Changing a minibinder against prophage protein gp16

The target is Mu-like prophage protein gp16 from Desulfovibrio, possibly a single domain of it: MSGKQPDPFRKGLIASVKIAQKDMALDDATYRDLLQSVTGYDSAAKCTVPQLKAMLAEFRAKGWTPRPRRPKAVPPELRPLHGKIAALCVAVGRPIAYADAIIRRQSKNSAELGTADRAQLTACVAALVRQQARETGG

The starting design is an 86-residue minibinder: DNVLEVDLNMSPEEIKREIESFLEGAKMLVVDNGRVSFQISPPNYFWVFREGGKFVVRHRVYESYVFDTFREVRRFLRRKVREILR

Co-folded model of the target and the binder:
Amino acid sequence: MSGKQPDPFRKGLIASVKIAQKDMALDDATYRDLLQSVTGYDSAAKCTVPQLKAMLAEFRAKGWTPRPRRPKAVPPELRPLHGKIAALCVAVGRPIAYADAIIRRQSKNSAELGTADRAQLTACVAALVRQQARETGG
Amino acid sequence: DNVLEVDLNMSPEEIKREIESFLEGAKMLVVDNGRVSFQISPPNYFWVFREGGKFVVRHRVYESYVFDTFREVRRFLRRKVREILR
Repeated sequence: MSGKQPDPFRKGLIASVKIAQKDMALDDATYRDLLQSVTGYDSAAKCTVPQLKAMLAEFRAKGWTPRPRRPKAVPPELRPLHGKIAALCVAVGRPIAYADAIIRRQSKNSAELGTADRAQLTACVAALVRQQARETGG
Repeated sequence: DNVLEVDLNMSPEEIKREIESFLEGAKMLVVDNGRVSFQISPPNYFWVFREGGKFVVRHRVYESYVFDTFREVRRFLRRKVREILR
């Protein structure tokens, strides 16, 4: 028996099939019947990459249009802090990735810019303000 | 010999070079953590990267778009940046 290797491409296709099912409002029974007819399996997890691509093509033929996915929502009350961080990065001459790295370091990789809470964003602002102050002092 | 077909083999550095070549308003382009990041104007920063054999474009941290080809990414970025700078 061979070991199973992770395949992020295949996992991405499985996620796309699940998104398409949701977008098309298919109940599970209808979805499983369609998947079985297209691929021979009633579970996307059992499908090969070509079978998953065939399933997505079938969804497109039935009128599915892939739509932009949203990342997890950032609460609207936190968005001004994100704007402030972006402006501070420009002011200190650093890319936005610099702020992302600050948050990753301060949180020991448990957060990044898109998942940071208010305290983490505020600490990042403080770090950037200190950076800005050092540069104007010099 | 199709020298224009580069999508499946693009590294982050190649993505960065491509974006530099067509997107004049992009500032501070770097590769970080396997992702190309750049800014147009605050708060409009972007990430471009590959995930699961597709291209992902993230505008700020609130919007994520998925494309099969880099040609689609290029078309999207040109349109999006034009809207931002309008």

The binder begins with its strands and loops against a largely nonpolar patch that includes target A86, A87, V90, P95, I96 and L113, bordered by charged target R79, D100, R104 and E112. All structures and binding outcomes here are predicted, and none is measured. Residues belong to the binder unless marked as the target's, and the starting design is the first lead.

1. Q: Strand residue W47 rests on target I96, A97 and D100, while E63, on another strand, has no stable contact. Is the W47->F/E63->V variant worse at binding than the current lead?
A: No, it is predicted to be far better, and becomes the lead. F47 lies against target L113, and V63 makes no lasting contact. The smaller ring may fit this nonpolar surface better, though neither substitution is tested alone.

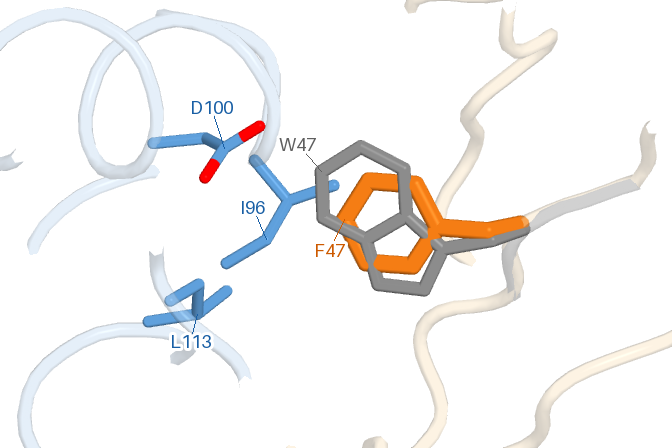
W47->F near target I96, D100 and L113, with the old binder overlaid on the new pose; close-ups show old side chains gray, new ones orange and target residues blue. Throughout, dashed lines are the polar contacts of just the one model drawn; a bond that most other predictions lack is treated as absent in the text.

2. Q: Loop residue P43 grazes target G83 and A86, and strand residue Y62 lies on target V74 and R79. What does P43->I/Y62->V do to binding?
A: It greatly weakens predicted binding, leaving no reliable pose. Valine may be too short to cover what Y62 covers in this arrangement.

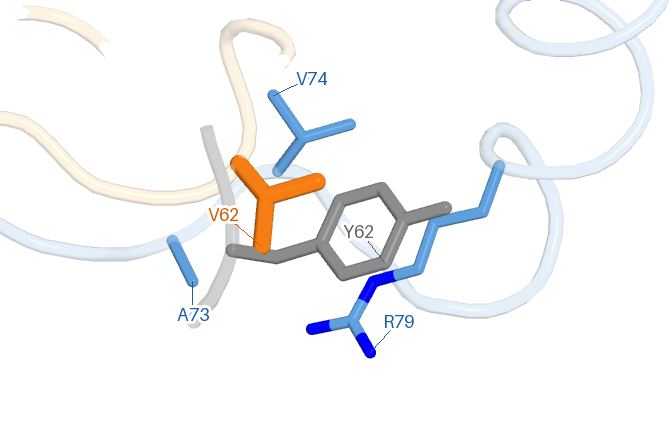
Y62->V beside target A73, V74 and R79.

3. Q: Strand residue F38 brushes target I96. In the loops, P42 sits on target A86, A87 and V90, and G52 skims target P66. Does F38->W/P42->V/G52->L enhance affinity?
A: No, predicted affinity is much diminished, and placement is uncertain. Replacing proline and glycine may reshape both loops.

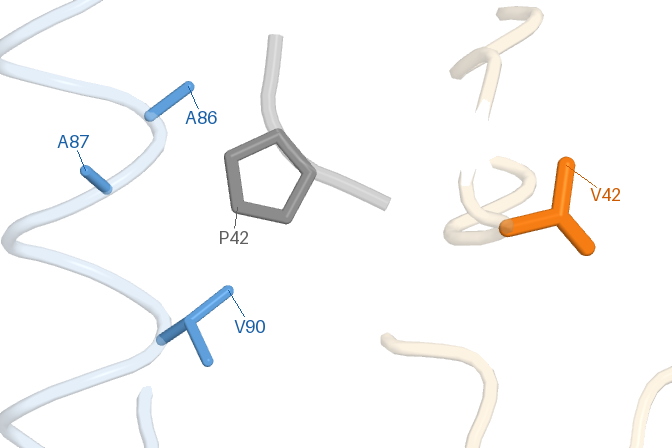
P42->V overlaid on the earlier pose, with target A86, A87 and V90.

4. Q: Strand residue Y45 hydrogen-bonds to target H82 and contacts target A86, I96 and L113. Loop residue L4 has no regular partner, and G52 skims target P66. Is L4->Y/Y45->F/G52->D worse at binding?
A: Yes, far worse in the prediction, with no trustworthy complex. Phenylalanine lacks the hydroxyl for that hydrogen bond, although losing G52 could also matter.

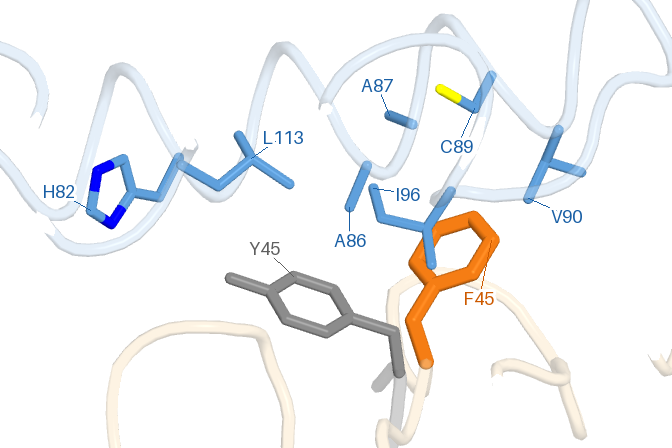
Y45->F among target H82, A86, I96 and L113.

5. Q: P43 lightly touches target G83 and A86, and strand residue H59 has no stable contact. What does P43->I/H59->T do to binding?
A: It weakens computed binding, so the lead stands. I43 remains peripheral and T59 finds no partner. The binder shifts, gaining a backbone hydrogen bond from V61 to target V74 but losing Q39's bond to target A86 and P42's packing on target A86 and A87. Those losses may outweigh the gains.

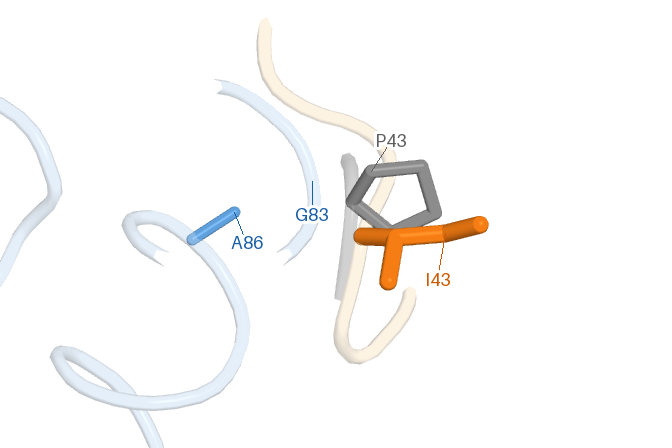
P43->I next to target G83 and A86.

6. Q: Loop residue N9 has no regular partner, and P42 covers target A86, A87 and V90. On the strands, V30 meets target P95, while Q39 bonds to the backbone of target A86 and touches target I96. Does N9->D/V30->S/Q39->V/P42->N enhance affinity?
A: No, expected affinity drops sharply, and no credible pose emerges. The likely mismatch is polar side chains at nonpolar contacts, plus a valine that cannot supply glutamine's hydrogen bond.

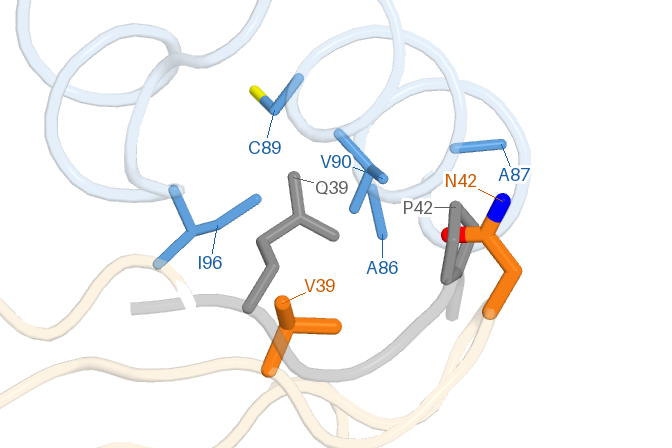
P42->N and Q39->V near target A86, A87, V90 and I96.

7. Q: Strand residue D32 touches target A97 and forms a salt bridge with target R104, close to the like-charged target D100. In the loops, N33 leans on target R104, and V61 on target L113 and G114. Is D32->H/N33->S/V61->A worse at binding?
A: Yes, it is modelled as much worse, without a dependable pose. Losing the salt bridge and shortening the loop side chains may both contribute.

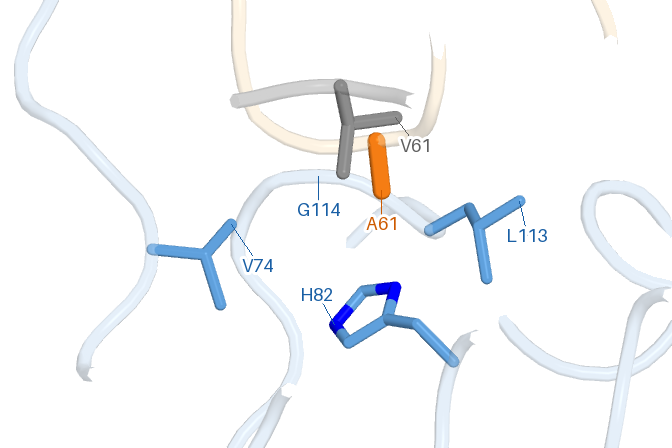
V61->A near target V74, H82, L113 and G114.

8. Q: Loop residues L8 and G34 make no consistent contact with the target. What does L8->K/G34->K do to binding?
A: It weakens predicted binding greatly. Neither lysine finds a partner, and the binder moves, taking S64 off target P71. The contacts do not explain so large a drop.

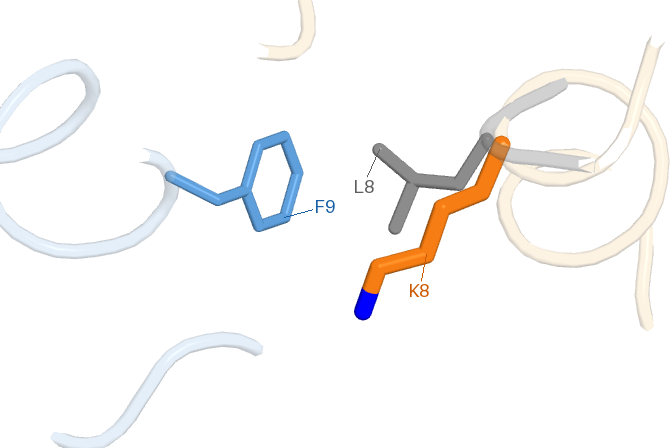
L8->K near target F9, with the old binder overlaid on the new pose.

9. Q: L4 has no regular partner, strand residue S37 grazes target I96 and A97, F47 meets target L113, and V61 meets target L113 and G114. Does L4->F/S37->N/F47->E/V61->L enhance affinity?
A: No, computed affinity is far lower, and the pose is unresolved. Glutamate at 47 is a plausible cause, bringing negative charge to a nonpolar patch beside target D100.

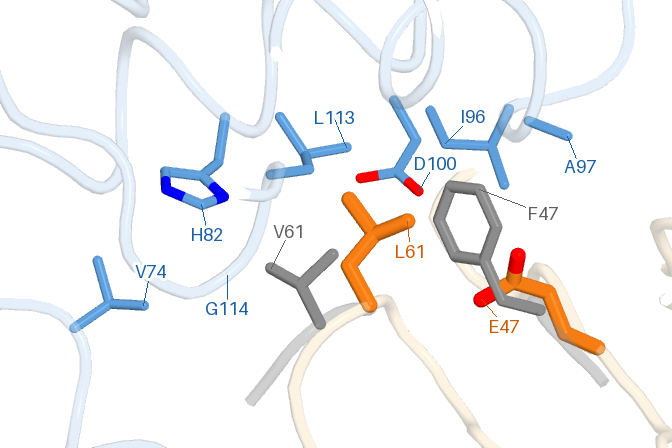
V61->L and F47->E with target V74, I96, D100, L113 and G114.

10. Q: Strand residue E51 brushes target P68 and R69, V61 lies on target L113 and G114, and V63 has no stable contact. Is E51->R/V61->Y/V63->E worse at binding?
A: No, it is predicted to be far better, and takes the lead with the original E63 restored. Y61 lies against target V74, R79 and H82 and forms a backbone hydrogen bond with target V74, while R51 and E63 have no steady partners. As the binder shifts, R58 gains a salt bridge to target E112, and Y62 trades target V74 and R79 for target P71. Tyrosine may help seat the loop, but its effect is not isolated.

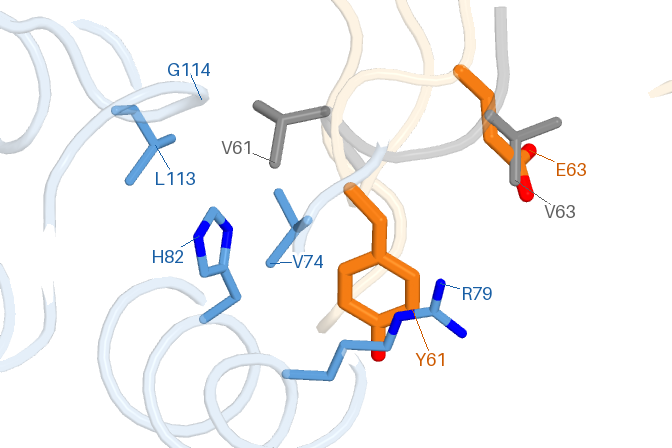
V61->Y and V63->E with target V74, R79, H82, L113 and G114.

11. Q: Strand residue R35 forms a salt bridge with target E112, P42 covers target A86, A87 and V90, and F47 touches target D100 and L113. What does R35->Y/P42->E/F47->Y do to binding?
A: It severely weakens modelled binding, with no convincing pose. Breaking a charge pair and putting glutamate on a nonpolar surface are both likely costs.

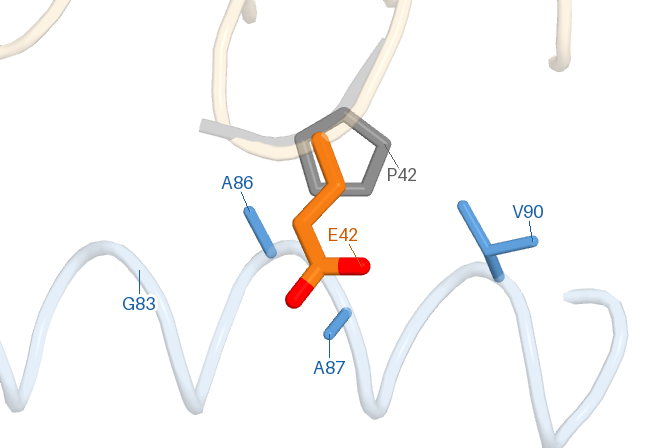
P42->E overlaid on the earlier pose, with target G83, A86, A87 and V90.

12. Q: D32 pairs with target R104, P42 covers target A86, A87 and V90, R51 has no regular partner, and Y61 meets target V74, R79 and H82. Does D32->P/P42->I/R51->K/Y61->R enhance affinity?
A: No, predicted affinity falls steeply, and placement is uncertain. P32 loses the charge and may distort its strand, while R61 could repel target R79.

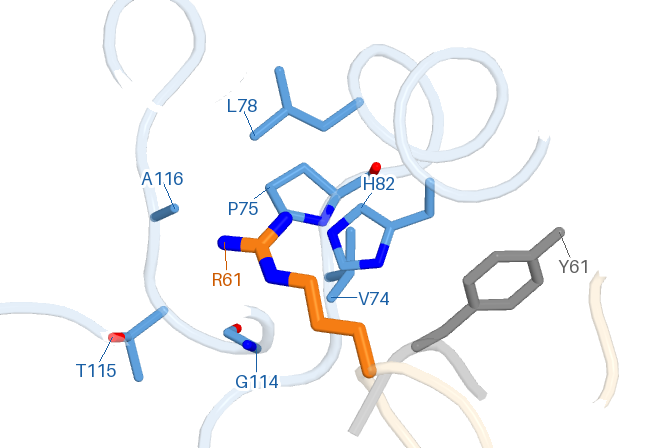
Y61->R overlaid on the earlier pose, near target V74, L78, H82 and G114.

13. Q: Loop residue M28 lies across target G93, R94 and P95, V30 touches target P95, S37 grazes target I96 and A97, and strand residue Y65 has no stable contact. Is M28->N/V30->T/S37->T/Y65->Q worse at binding?
A: Yes, it is computed to be far worse, with no reliable complex. More polar residues at 28 and 30 probably suit the proline ring of target P95 poorly.

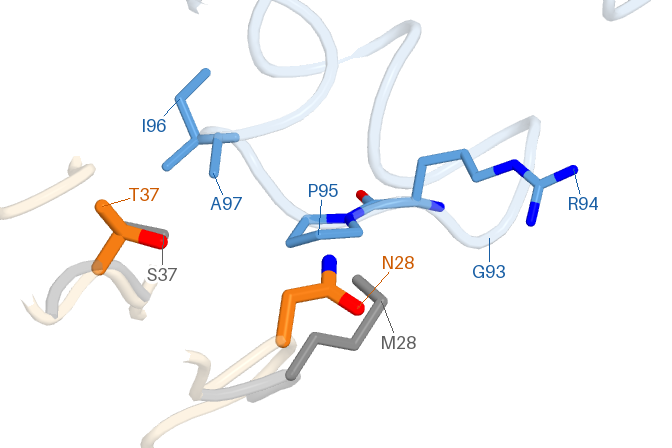
M28->N and S37->T overlaid on the earlier pose, along target G93 to A97.

14. Q: V30 touches target P95, R35 pairs with target E112, and P43 skims target G83 and A86. What does V30->P/R35->E/P43->I do to binding?
A: It greatly weakens expected binding, and no clear pose results. E35 would face a like charge, and P30 may disrupt its strand.

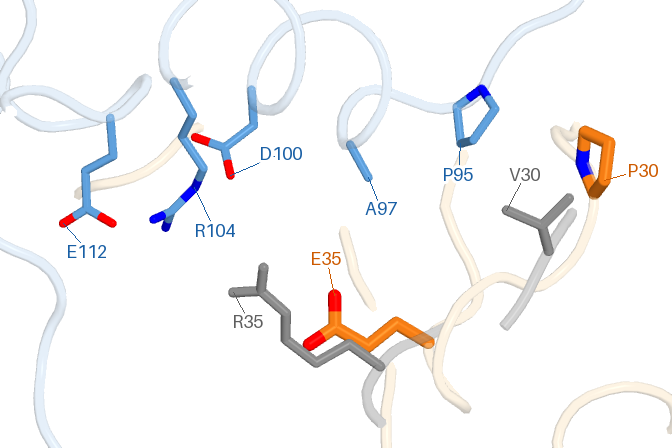
V30->P and R35->E with target P95, A97, D100, R104 and E112.

15. Q: L8 has no regular partner, V30 touches target P95, and P43 skims target G83 and A86. Does L8->G/V30->T/P43->K enhance affinity?
A: No, predicted affinity is much diminished, without a dependable pose. Threonine keeps valine's shape but adds a hydroxyl, which may be unwelcome there; the other substitutions could share the blame.

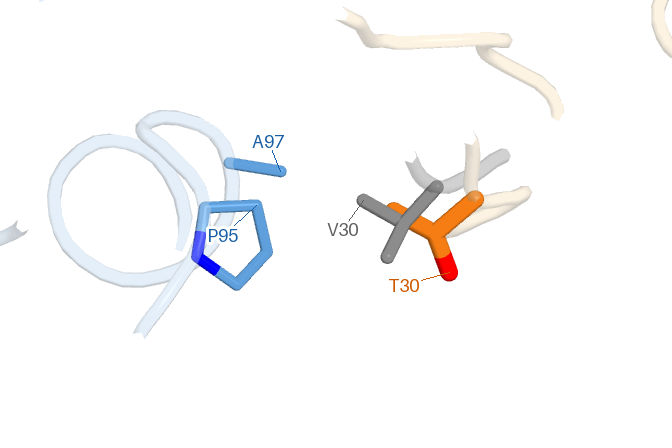
V30->T beside target P95 and A97.

16. Q: P43 skims target G83 and A86, while H59 and Y65 lack stable contacts. Y62 now lies on target P71, G114 and T115 and hydrogen-bonds to target E112. Is P43->I/H59->T/Y62->V/Y65->L worse at binding?
A: No, it is predicted to be better, and becomes the lead. I43 settles on target G83 and L65 on target P71, while T59 grazes target V74 and V62 brushes target P71 to V74. The binder shifts: P42 exchanges its packing on target A86 and A87 for a backbone hydrogen bond with target A87, and K54 reaches target D23. Apart from Y65->L, these substitutions appeared in unsuccessful variants, so the gain may depend on L65, the changed background, or both.

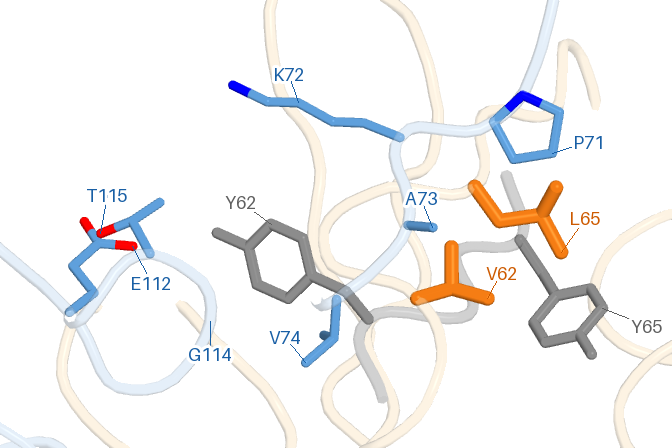
Y62->V and Y65->L with target P71 to V74, E112, G114 and T115.

17. Q: Loop residue D7 brushes target A25. Y61 rests on target R79 and makes backbone hydrogen bonds to target V74 and R79. What does D7->S/Y61->D do to binding?
A: Nothing notable; predicted binding holds about steady, and the lead is retained. S7 has no lasting contact. D61 keeps the backbone bonds and packing and adds a salt bridge to target R79, which may compensate for the missing ring.

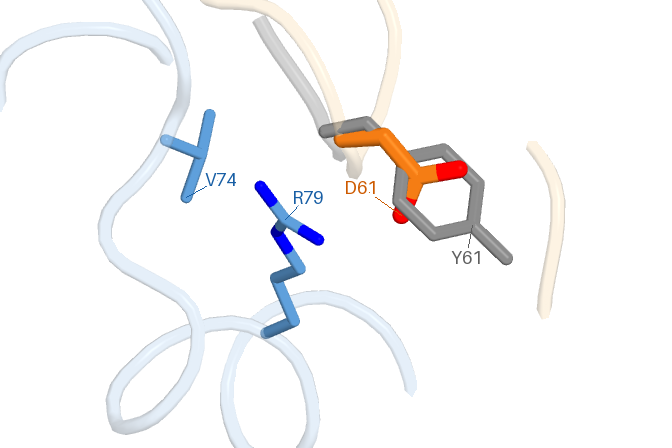
Y61->D beside target V74 and R79.

The best design overall is variant 16, carrying P43->I/W47->F/E51->R/H59->T/V61->Y/Y62->V/Y65->L. It has a confidently modelled interface and is predicted to bind far better than the start. Its sequence is: DNVLEVDLNMSPEEIKREIESFLEGAKMLVVDNGRVSFQISPINYFFVFRRGGKFVVRTRYVESLVFDTFREVRRFLRRKVREILR

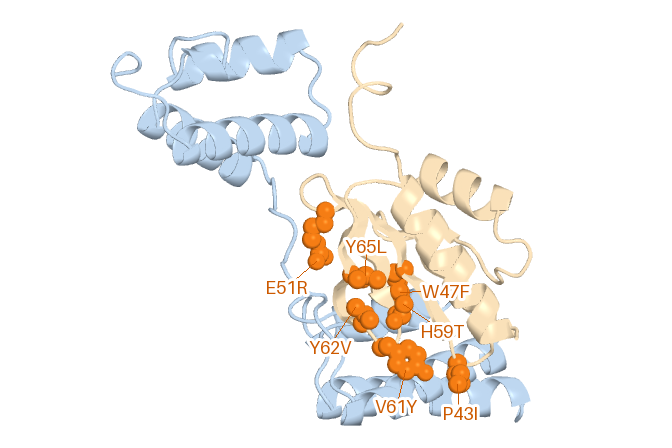
The final complex, with the target pale blue, the binder pale orange and side chains that differ from the start as orange spheres.

What does this target want from a binder? The predictions favor a nonpolar center, with M28 and V30 on target P95 and phenylalanine at 47 over target I96, A97 and L113. They favor keeping P42 beside target A87, and the hydrogen-bonding side chains Q39 and Y45 for the target A86 backbone and target H82. Around the rim they favor opposite charges: D32 for target R104, R35 and R58 for target E112, K54 for target D23, and E63, D68 and E72 for target K72 and R67.

Along the target's loop, the modelled interface uses backbone hydrogen bonds from G52, Y61, E63, S64 and V66, with nonpolar L65 on target P71. Position 61 accommodates tyrosine or aspartate beside target R79 in the final arrangement.

The predictions argue against polar replacements at 28 and 30, acid at 35 or 47, proline in the contacting strands, and replacing D32 or P42. Every variant combines substitutions, so these preferences are inferences, and a substitution that fares poorly in one setting may suit another.